# Fitting a helical minibinder to a Trm112 family protein

How do you grip a surface where oily side chains, charged groups and exposed backbone lie side by side? That is the problem posed by this site on a Trm112 family protein from Gammaproteobacteria, whose sequence here may represent a single domain. A binder has to cover the greasy patches without stranding the polar groups between them.

The target sequence: MGLFDFLLSDDARKDAVAVEIDLEAGVLERCDVCRAVFDRGHDDRLPAADALAHELFDRNDPRVALFRGDRDELLRRLRSAREPIPYNCICEDAG

The starting design, an 83-residue minibinder with three helices: SSPRARMLSVNAMLSMEDALELMEEVSEKKAKKILKAQKFRYRETREELEKNPSENAKYLKILDMMYREFLKEVRRILERKSQ

Backbone model:
């Protein structure tokens, strides 16, 4: 559901959806300056992310249409999409 | 295809989309500060992808296309604010 979605593969679009859900649920954070996503280890928020994912499927939200009803795939991506996301924002801290 | 390279591109896209939304709502001065941060993030992301340029060729193209479109939108936003 984004301005640049037309440039992304299906895998990238699915990961983008997972990251958006994680942001909304508080699993991931966004930098106030550069708006990049970073992961401070809020695993206690994963149940909220799971609940939001199920809600989106239950109401047929367009954001999850790409998954074609495969809830387990989205739930897996809520966890796996985090792996390469950095712990710290590096916008002004990188040399 | 590398999951790391894919997520670098996804993170860049999500940050650019959010930055555009924020720039619409803030002063021209604040929008230019956000733009400066986005230029820095683009360069850092591109430098990381260039460590494996053959493997990341697809993601380098996507990143550059996203950044080009991002800059076009920023220009439109800043022009509206200067009127």
């Amino acid at each position: 559901m984004g301005l640049f979605d037309f440039l992304l593969s299906d895998d990238a679009r699915k990961d983008a959806v997972a990251v958006e859900i994680d942001l909304e649920a508080g699993v991931l954070e966004r930098c106030d300056v550069c708006r990049a996503v970073f992961d401070r280890g809020h695993d206690d928020r994963l149940p909220a992310a799971d609940a939001l994912a199920h809600e989106l499927f239950d109401r047929n939200d367009p954001r999850v249409a790409l998954f074609r009803g495969d809830r387990d795939e989205l739930l897996r991506r809520l966890r796996s999409a985090r792996e390469p996301i950095p712990y710290n924002c590096i916008c002004e801290d990188a040399g | 295809s590398s999951p790391r390279a894919r997520m670098l591109s996804v993170n860049a896209m999500l940050s650019m989309e959010d930055a555009l939304e924020l720039m619409e709502e803030v002063s021209e001065k604040k929008a230019k500060k956000i733009l400066k941060a986005q230029k820095f993030r683009y360069r850092e992301t591109r430098e990381e992808l260039e460590k494996n340029p053959s493997e990341n060729a697809k993601y380098l193209k996507i990143l550059d296309m996203m950044y080009r479109e991002f800059l076009k939108e920023v220009r439109r936003i800043l022009e509206r604010k200067s009127q």

Every complex described here is a computer model, and every binding outcome is a prediction drawn from those models, not a measurement. Each variant is compared with the parent sequence, the best design up to that point. Mutations always refer to the binder.

## Helices 2 and 3 and the target's loops

R41D, in helix 2, is predicted to destabilize the complex. The arginine lies against target A36, whereas the aspartate meets target C34 and I90, and binder L14 loses its backbone hydrogen bond to target R30. A short, charged side chain may be a poor match for these largely nonpolar neighbours.

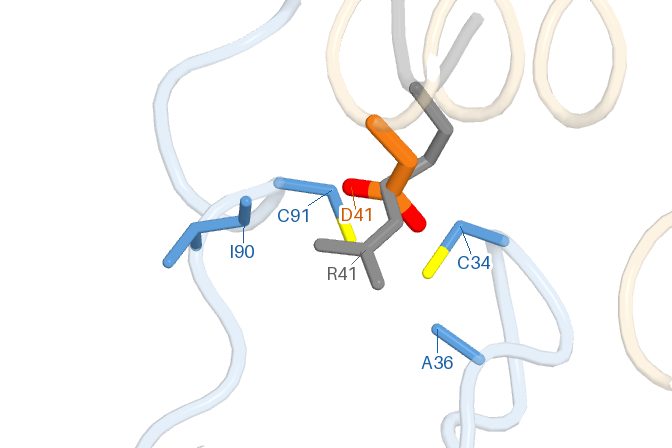
R41D near target C34, A36, I90 and C91, with the old side chain in gray, the new one in orange and target residues in blue. These views use one predicted model apiece and draw its polar contacts as dashes; only those that persist from model to model count as bonds in the text.

With I62T in helix 3, predicted binding is essentially unchanged. Isoleucine only grazes target L7 and L8. Threonine sits more firmly against L7, but with no evident benefit, so the parent stays.

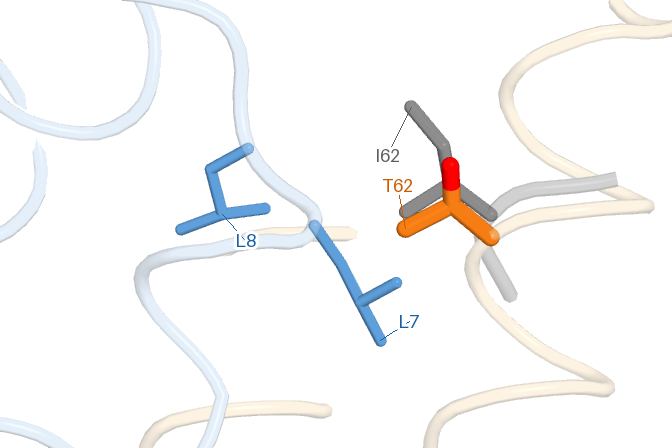
I62T beside target L7 and L8.

E69M, further along helix 3, brings a predicted gain. Glutamate rests against target F4, while methionine reaches target L3, F4 and F6. A flexible, uncharged side chain probably suits this oily cluster better than a carboxylate that prefers water. The variant becomes the parent sequence.

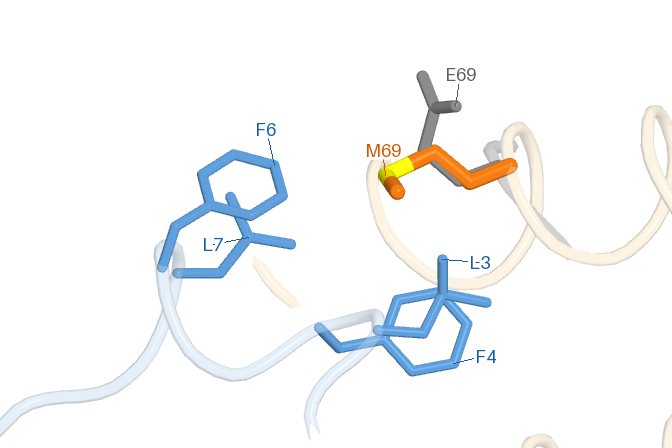
E69M with target L3, F4, F6 and L7.

I34V, in helix 2, leaves the modelled interaction about the same and is not kept. Isoleucine merely brushes target V33, so little is at stake when valine has no consistent partner.

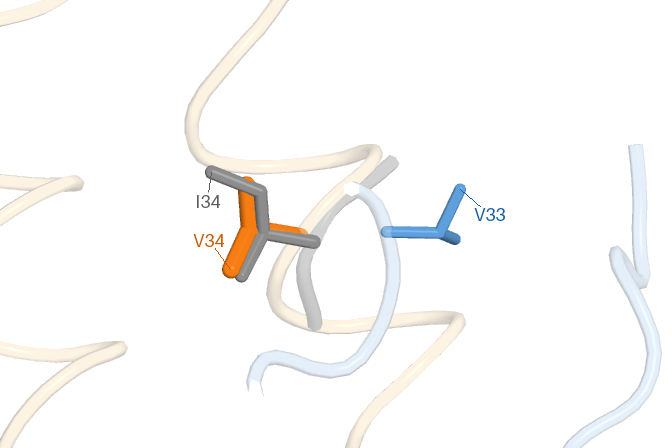
I34V next to target V33.

## Helix 1 and its neighbours across the central face

L14E causes a large predicted loss. In helix 1, the leucine nestles against target A16, V19 and E20, and its backbone hydrogen-bonds to target R30. The glutamate variant yields no reliable bound arrangement, so its contacts cannot be read. A likely problem is placing a negative charge in a partly nonpolar site beside the acidic E20.

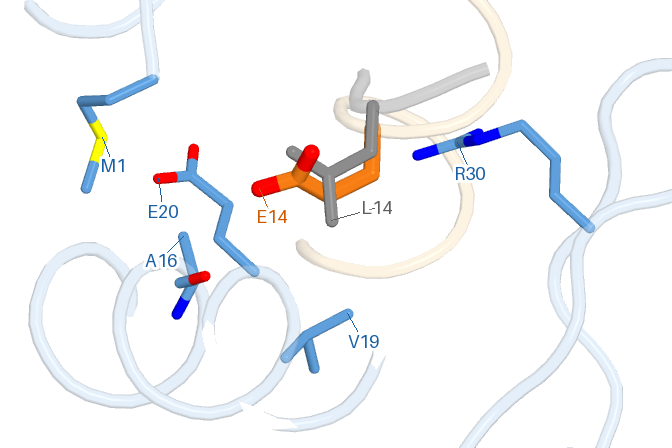
L14E among target A16, V19, E20 and R30.

P3K and D18S, made together in helix 1, are predicted to stabilize the complex. Proline hardly reaches target P84, but lysine lies along target S80 and P84, hydrogen-bonds to the S80 backbone and forms a salt bridge with target E83. At position 18, serine gives up aspartate's salt bridges to target R30 and R35, though it still touches both and hydrogen-bonds to R35. Either mutation could account for the gain, and both are carried forward.

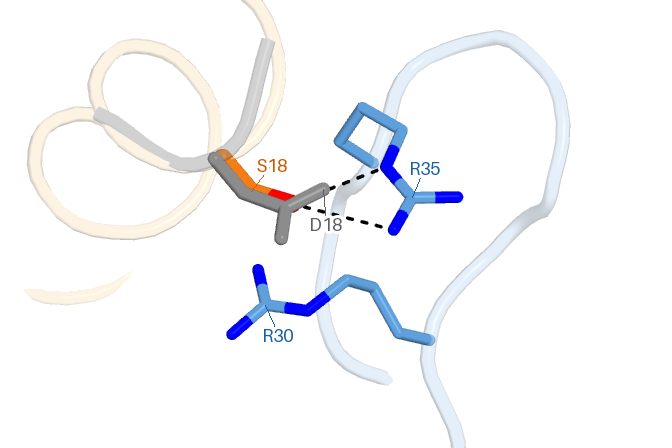
D18S with target R30 and R35.

With M13A, the modelled interaction gets stronger. Methionine contacts target F4 and L8, and alanine keeps only F4. Meanwhile, binder L14 gains contact with target A16, and binder E17 with target L3. The smaller side chain may let helix 1 settle more snugly. A13 joins the parent sequence.

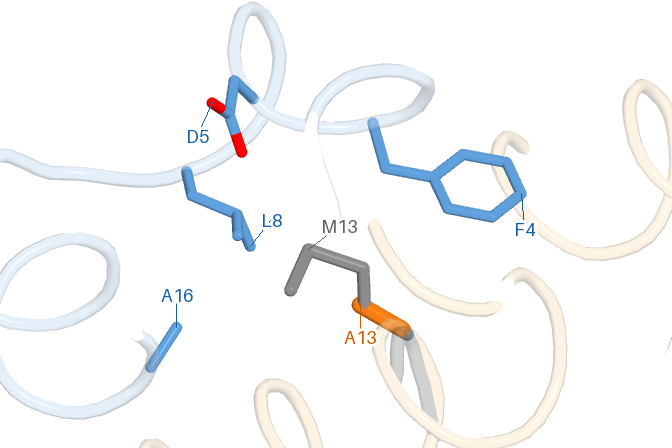
M13A near target F4, D5, L8 and A16.

Pairing E17A in helix 1 with F40Y in helix 2 makes no appreciable difference to predicted binding. Alanine retains contact with target F4 but loses glutamate's hydrogen bonds to the backbone of target G2, L3 and F4. It also removes a negative charge near target D5, which may offset the loss. Tyrosine keeps phenylalanine's contacts with target I90 and A94, but not C91. Neither mutation is retained.

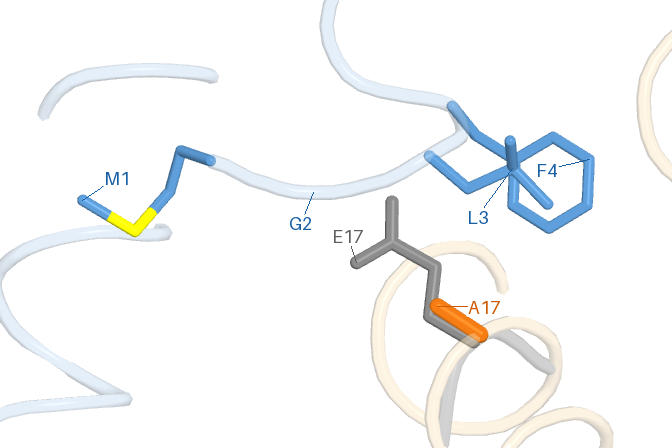
E17A beside target M1, G2, L3 and F4.

I34V, now on the updated parent, leaves predicted binding unchanged and is set aside. Both side chains just skim target V33, as expected for a position at the rim.

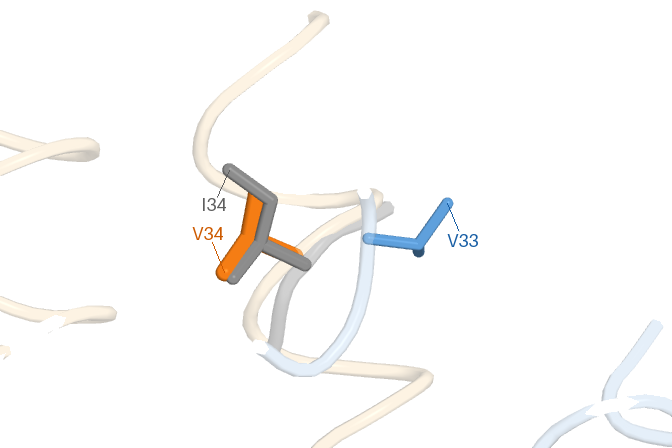
I34V and target V33.

The helix 1 variant S15L is predicted to bind much more weakly. Leucine has the same neighbours as serine, target R35 and A36, but contacts shift elsewhere. Despite a new hydrogen bond from binder S18 to target R30, binder K3 and N11 lose theirs to the backbone of target S80 and V37. The extra bulk plausibly pushes the helix out of position.

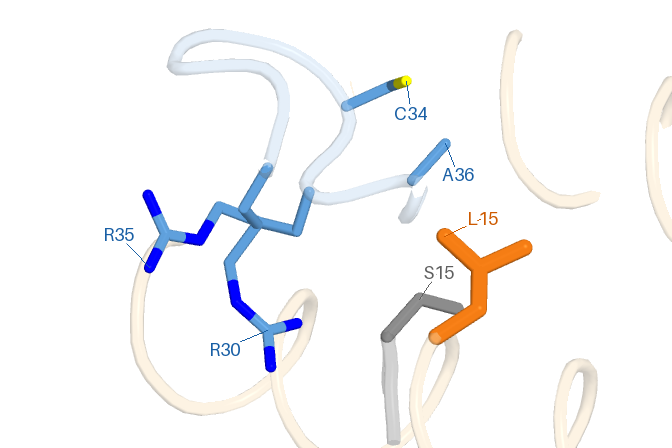
S15L with target R30, C34, R35 and A36.

A13G combined with R41K sharply reduces predicted binding. Glycine makes only glancing contact with target F4, and binder E17 loses its hold on that residue too. Lysine keeps arginine's contact with target A36 but lets go of C34. Glycine's tendency to loosen helices may contribute, though the two effects cannot be separated.

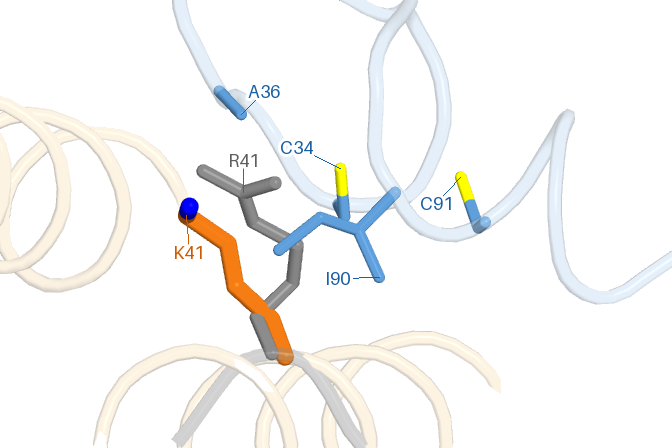
R41K near target C34, A36, I90 and C91.

A13Y gives a predicted loss. Where alanine touches only target F4, tyrosine also reaches target D5, L8 and A16 and hydrogen-bonds to the G2 backbone. Binder M69, however, loses contact with target L3. Since alanine also outperforms methionine here, a large side chain seems to cost more in overall fit than it earns locally.

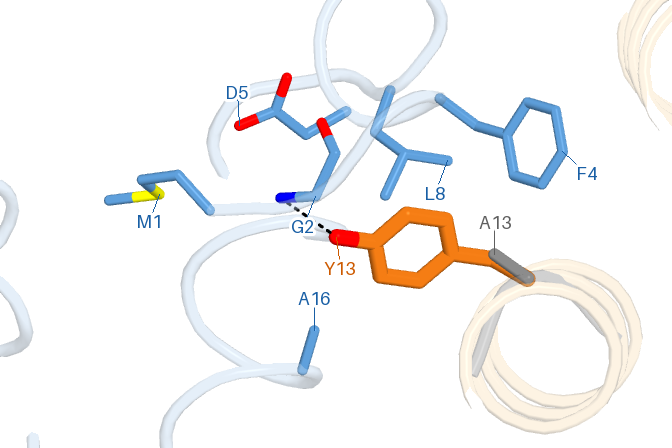
A13Y among target G2, F4, D5, L8 and A16.

Predicted binding improves with M7S in helix 1 and I62T in helix 3. Methionine spans target D15, A81, P84 and I85, while serine touches just P84. Threonine firms up the contact with target L7, and binder R6 gains a salt bridge to target D11, although binder K3 and E17 each lose a hydrogen bond to the target backbone. The earlier neutral result for I62T hints that M7S matters, but that came from a different parent. Both mutations are kept.

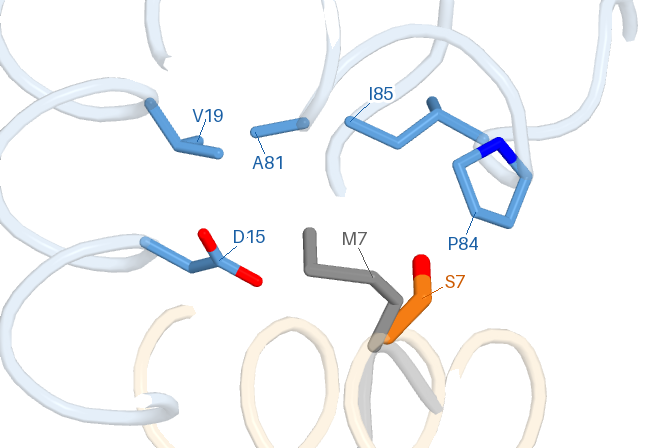
M7S with target D15, A81, P84 and I85.

## Around the target's strands

A19D, in helix 1, is predicted to destabilize the complex severely. Alanine sits against target R35, but aspartate makes only faint contact and forms no salt bridge. Binder N11 and L14 also lose their hydrogen bonds to target V37 and R30. The carboxylate apparently disturbs a close fit, despite the opposite charge nearby.

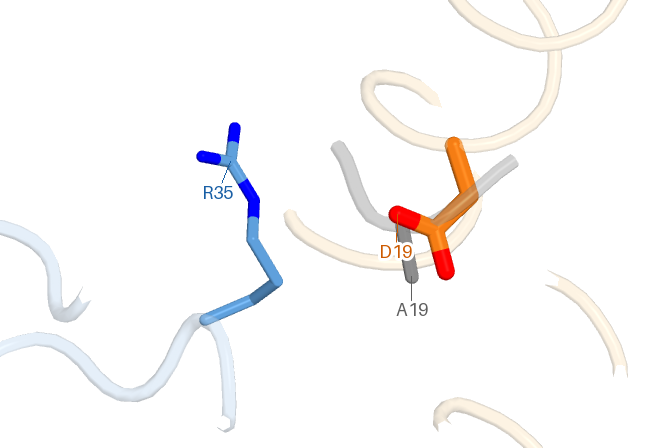
A19D beside target R35.

With L14F in helix 1 and A37L in helix 2, the modelled interaction gets far weaker. Phenylalanine preserves leucine's contacts and adds target V37. At binder position 37, leucine gives up alanine's contact with target C34 and only brushes V33 and C91, while binder F40 loses target C91. Crowding is a reasonable guess, but either enlargement could be responsible.

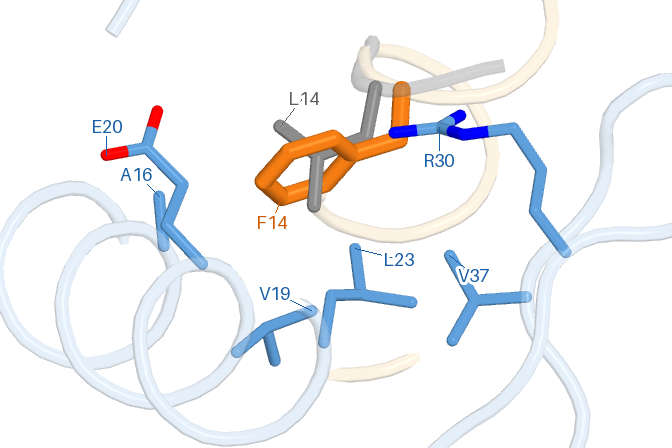
L14F among target A16, V19, E20, L23, R30 and V37.

K33R with I34V, both in helix 2, produces neither a predicted gain nor a loss, and the parent stands. Old and new side chains alike remain at the fringe of target V33. A new contact between binder F40 and target E92 brings no apparent advantage.

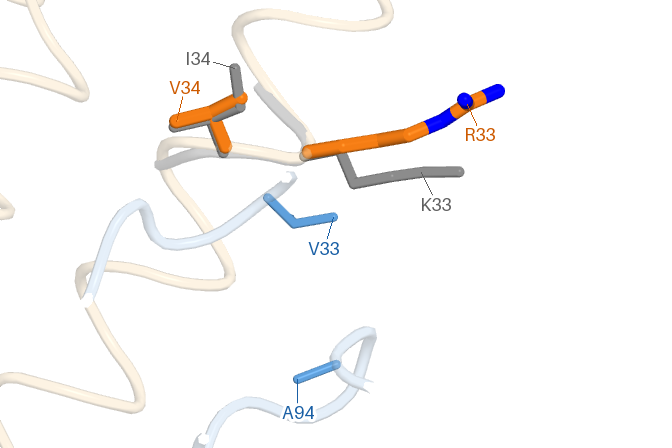
K33R and I34V near target V33 and A94.

S18H is predicted to bind more weakly. Serine hydrogen-bonds to target R35, whereas histidine bonds to target E20, R30 and the R35 backbone. Yet binder L14 loses its backbone bond to R30, and binder F40 slips away from target C91. Accommodating the ring may cost more than the added bonds return.

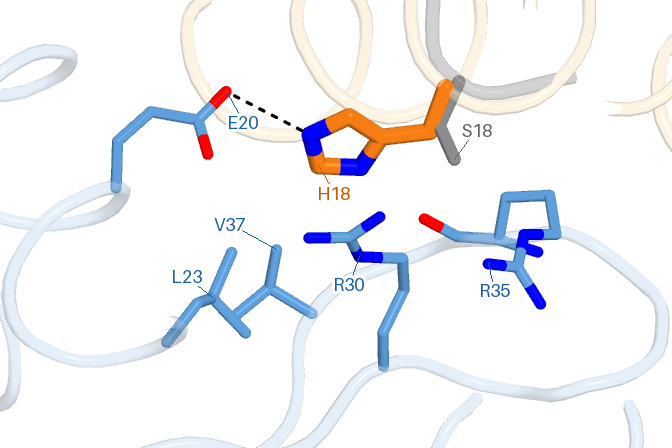
S18H with target E20, R30, R35 and V37.

## What this target wants

The best design carries P3K, M7S, M13A, D18S, I62T and E69M. It is predicted to bind far more tightly than the starting design, with a confidently modelled interface.

The final sequence: SSKRARSLSVNAALSMESALELMEEVSEKKAKKILKAQKFRYRETREELEKNPSENAKYLKTLDMMYRMFLKEVRRILERKSQ

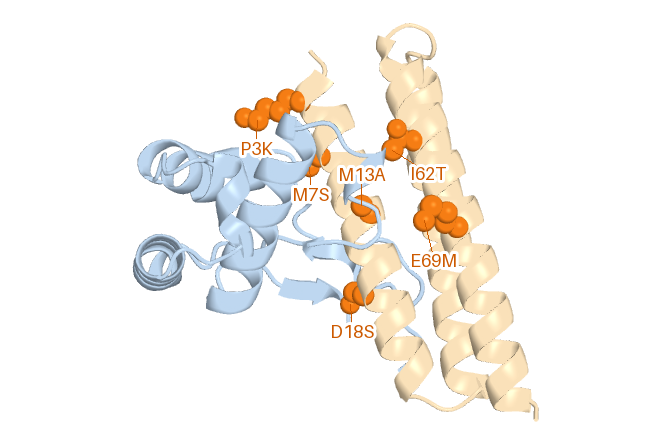
The final complex, with the target in pale blue, the binder in pale orange and side chains that differ from the start as orange spheres.

The predictions favor a closely seated helix 1. Binder L14 supplies a nonpolar side chain against target A16 and V19, with small residues around it: A13 by target F4, and S15, S18 and A19 along target R35. Binder N11 and Q38 hydrogen-bond to the backbone of target V37 and C34, and binder F40 covers target I90 and C91.

The target's L3, F4, F6 and L7 patch appears to want flexible, oily partners, with methionine preferred over glutamate at binder position 69. Positive charges find acidic partners in the final model: binder K3 with target E83, R6 with target D11 and D15, and K36 with target E92. Conservative swaps at binder positions 33 and 34 matter little.

The predictions argue against acids at binder positions 14, 19 and 41, and against bulky side chains at 13, 15 and 18. Glycine at 13 and enlargement at 14 or 37 are also suspect, though each appears only in a paired variant. On this surface, the models tend to reward the fit of the whole helix over the reach of any one side chain.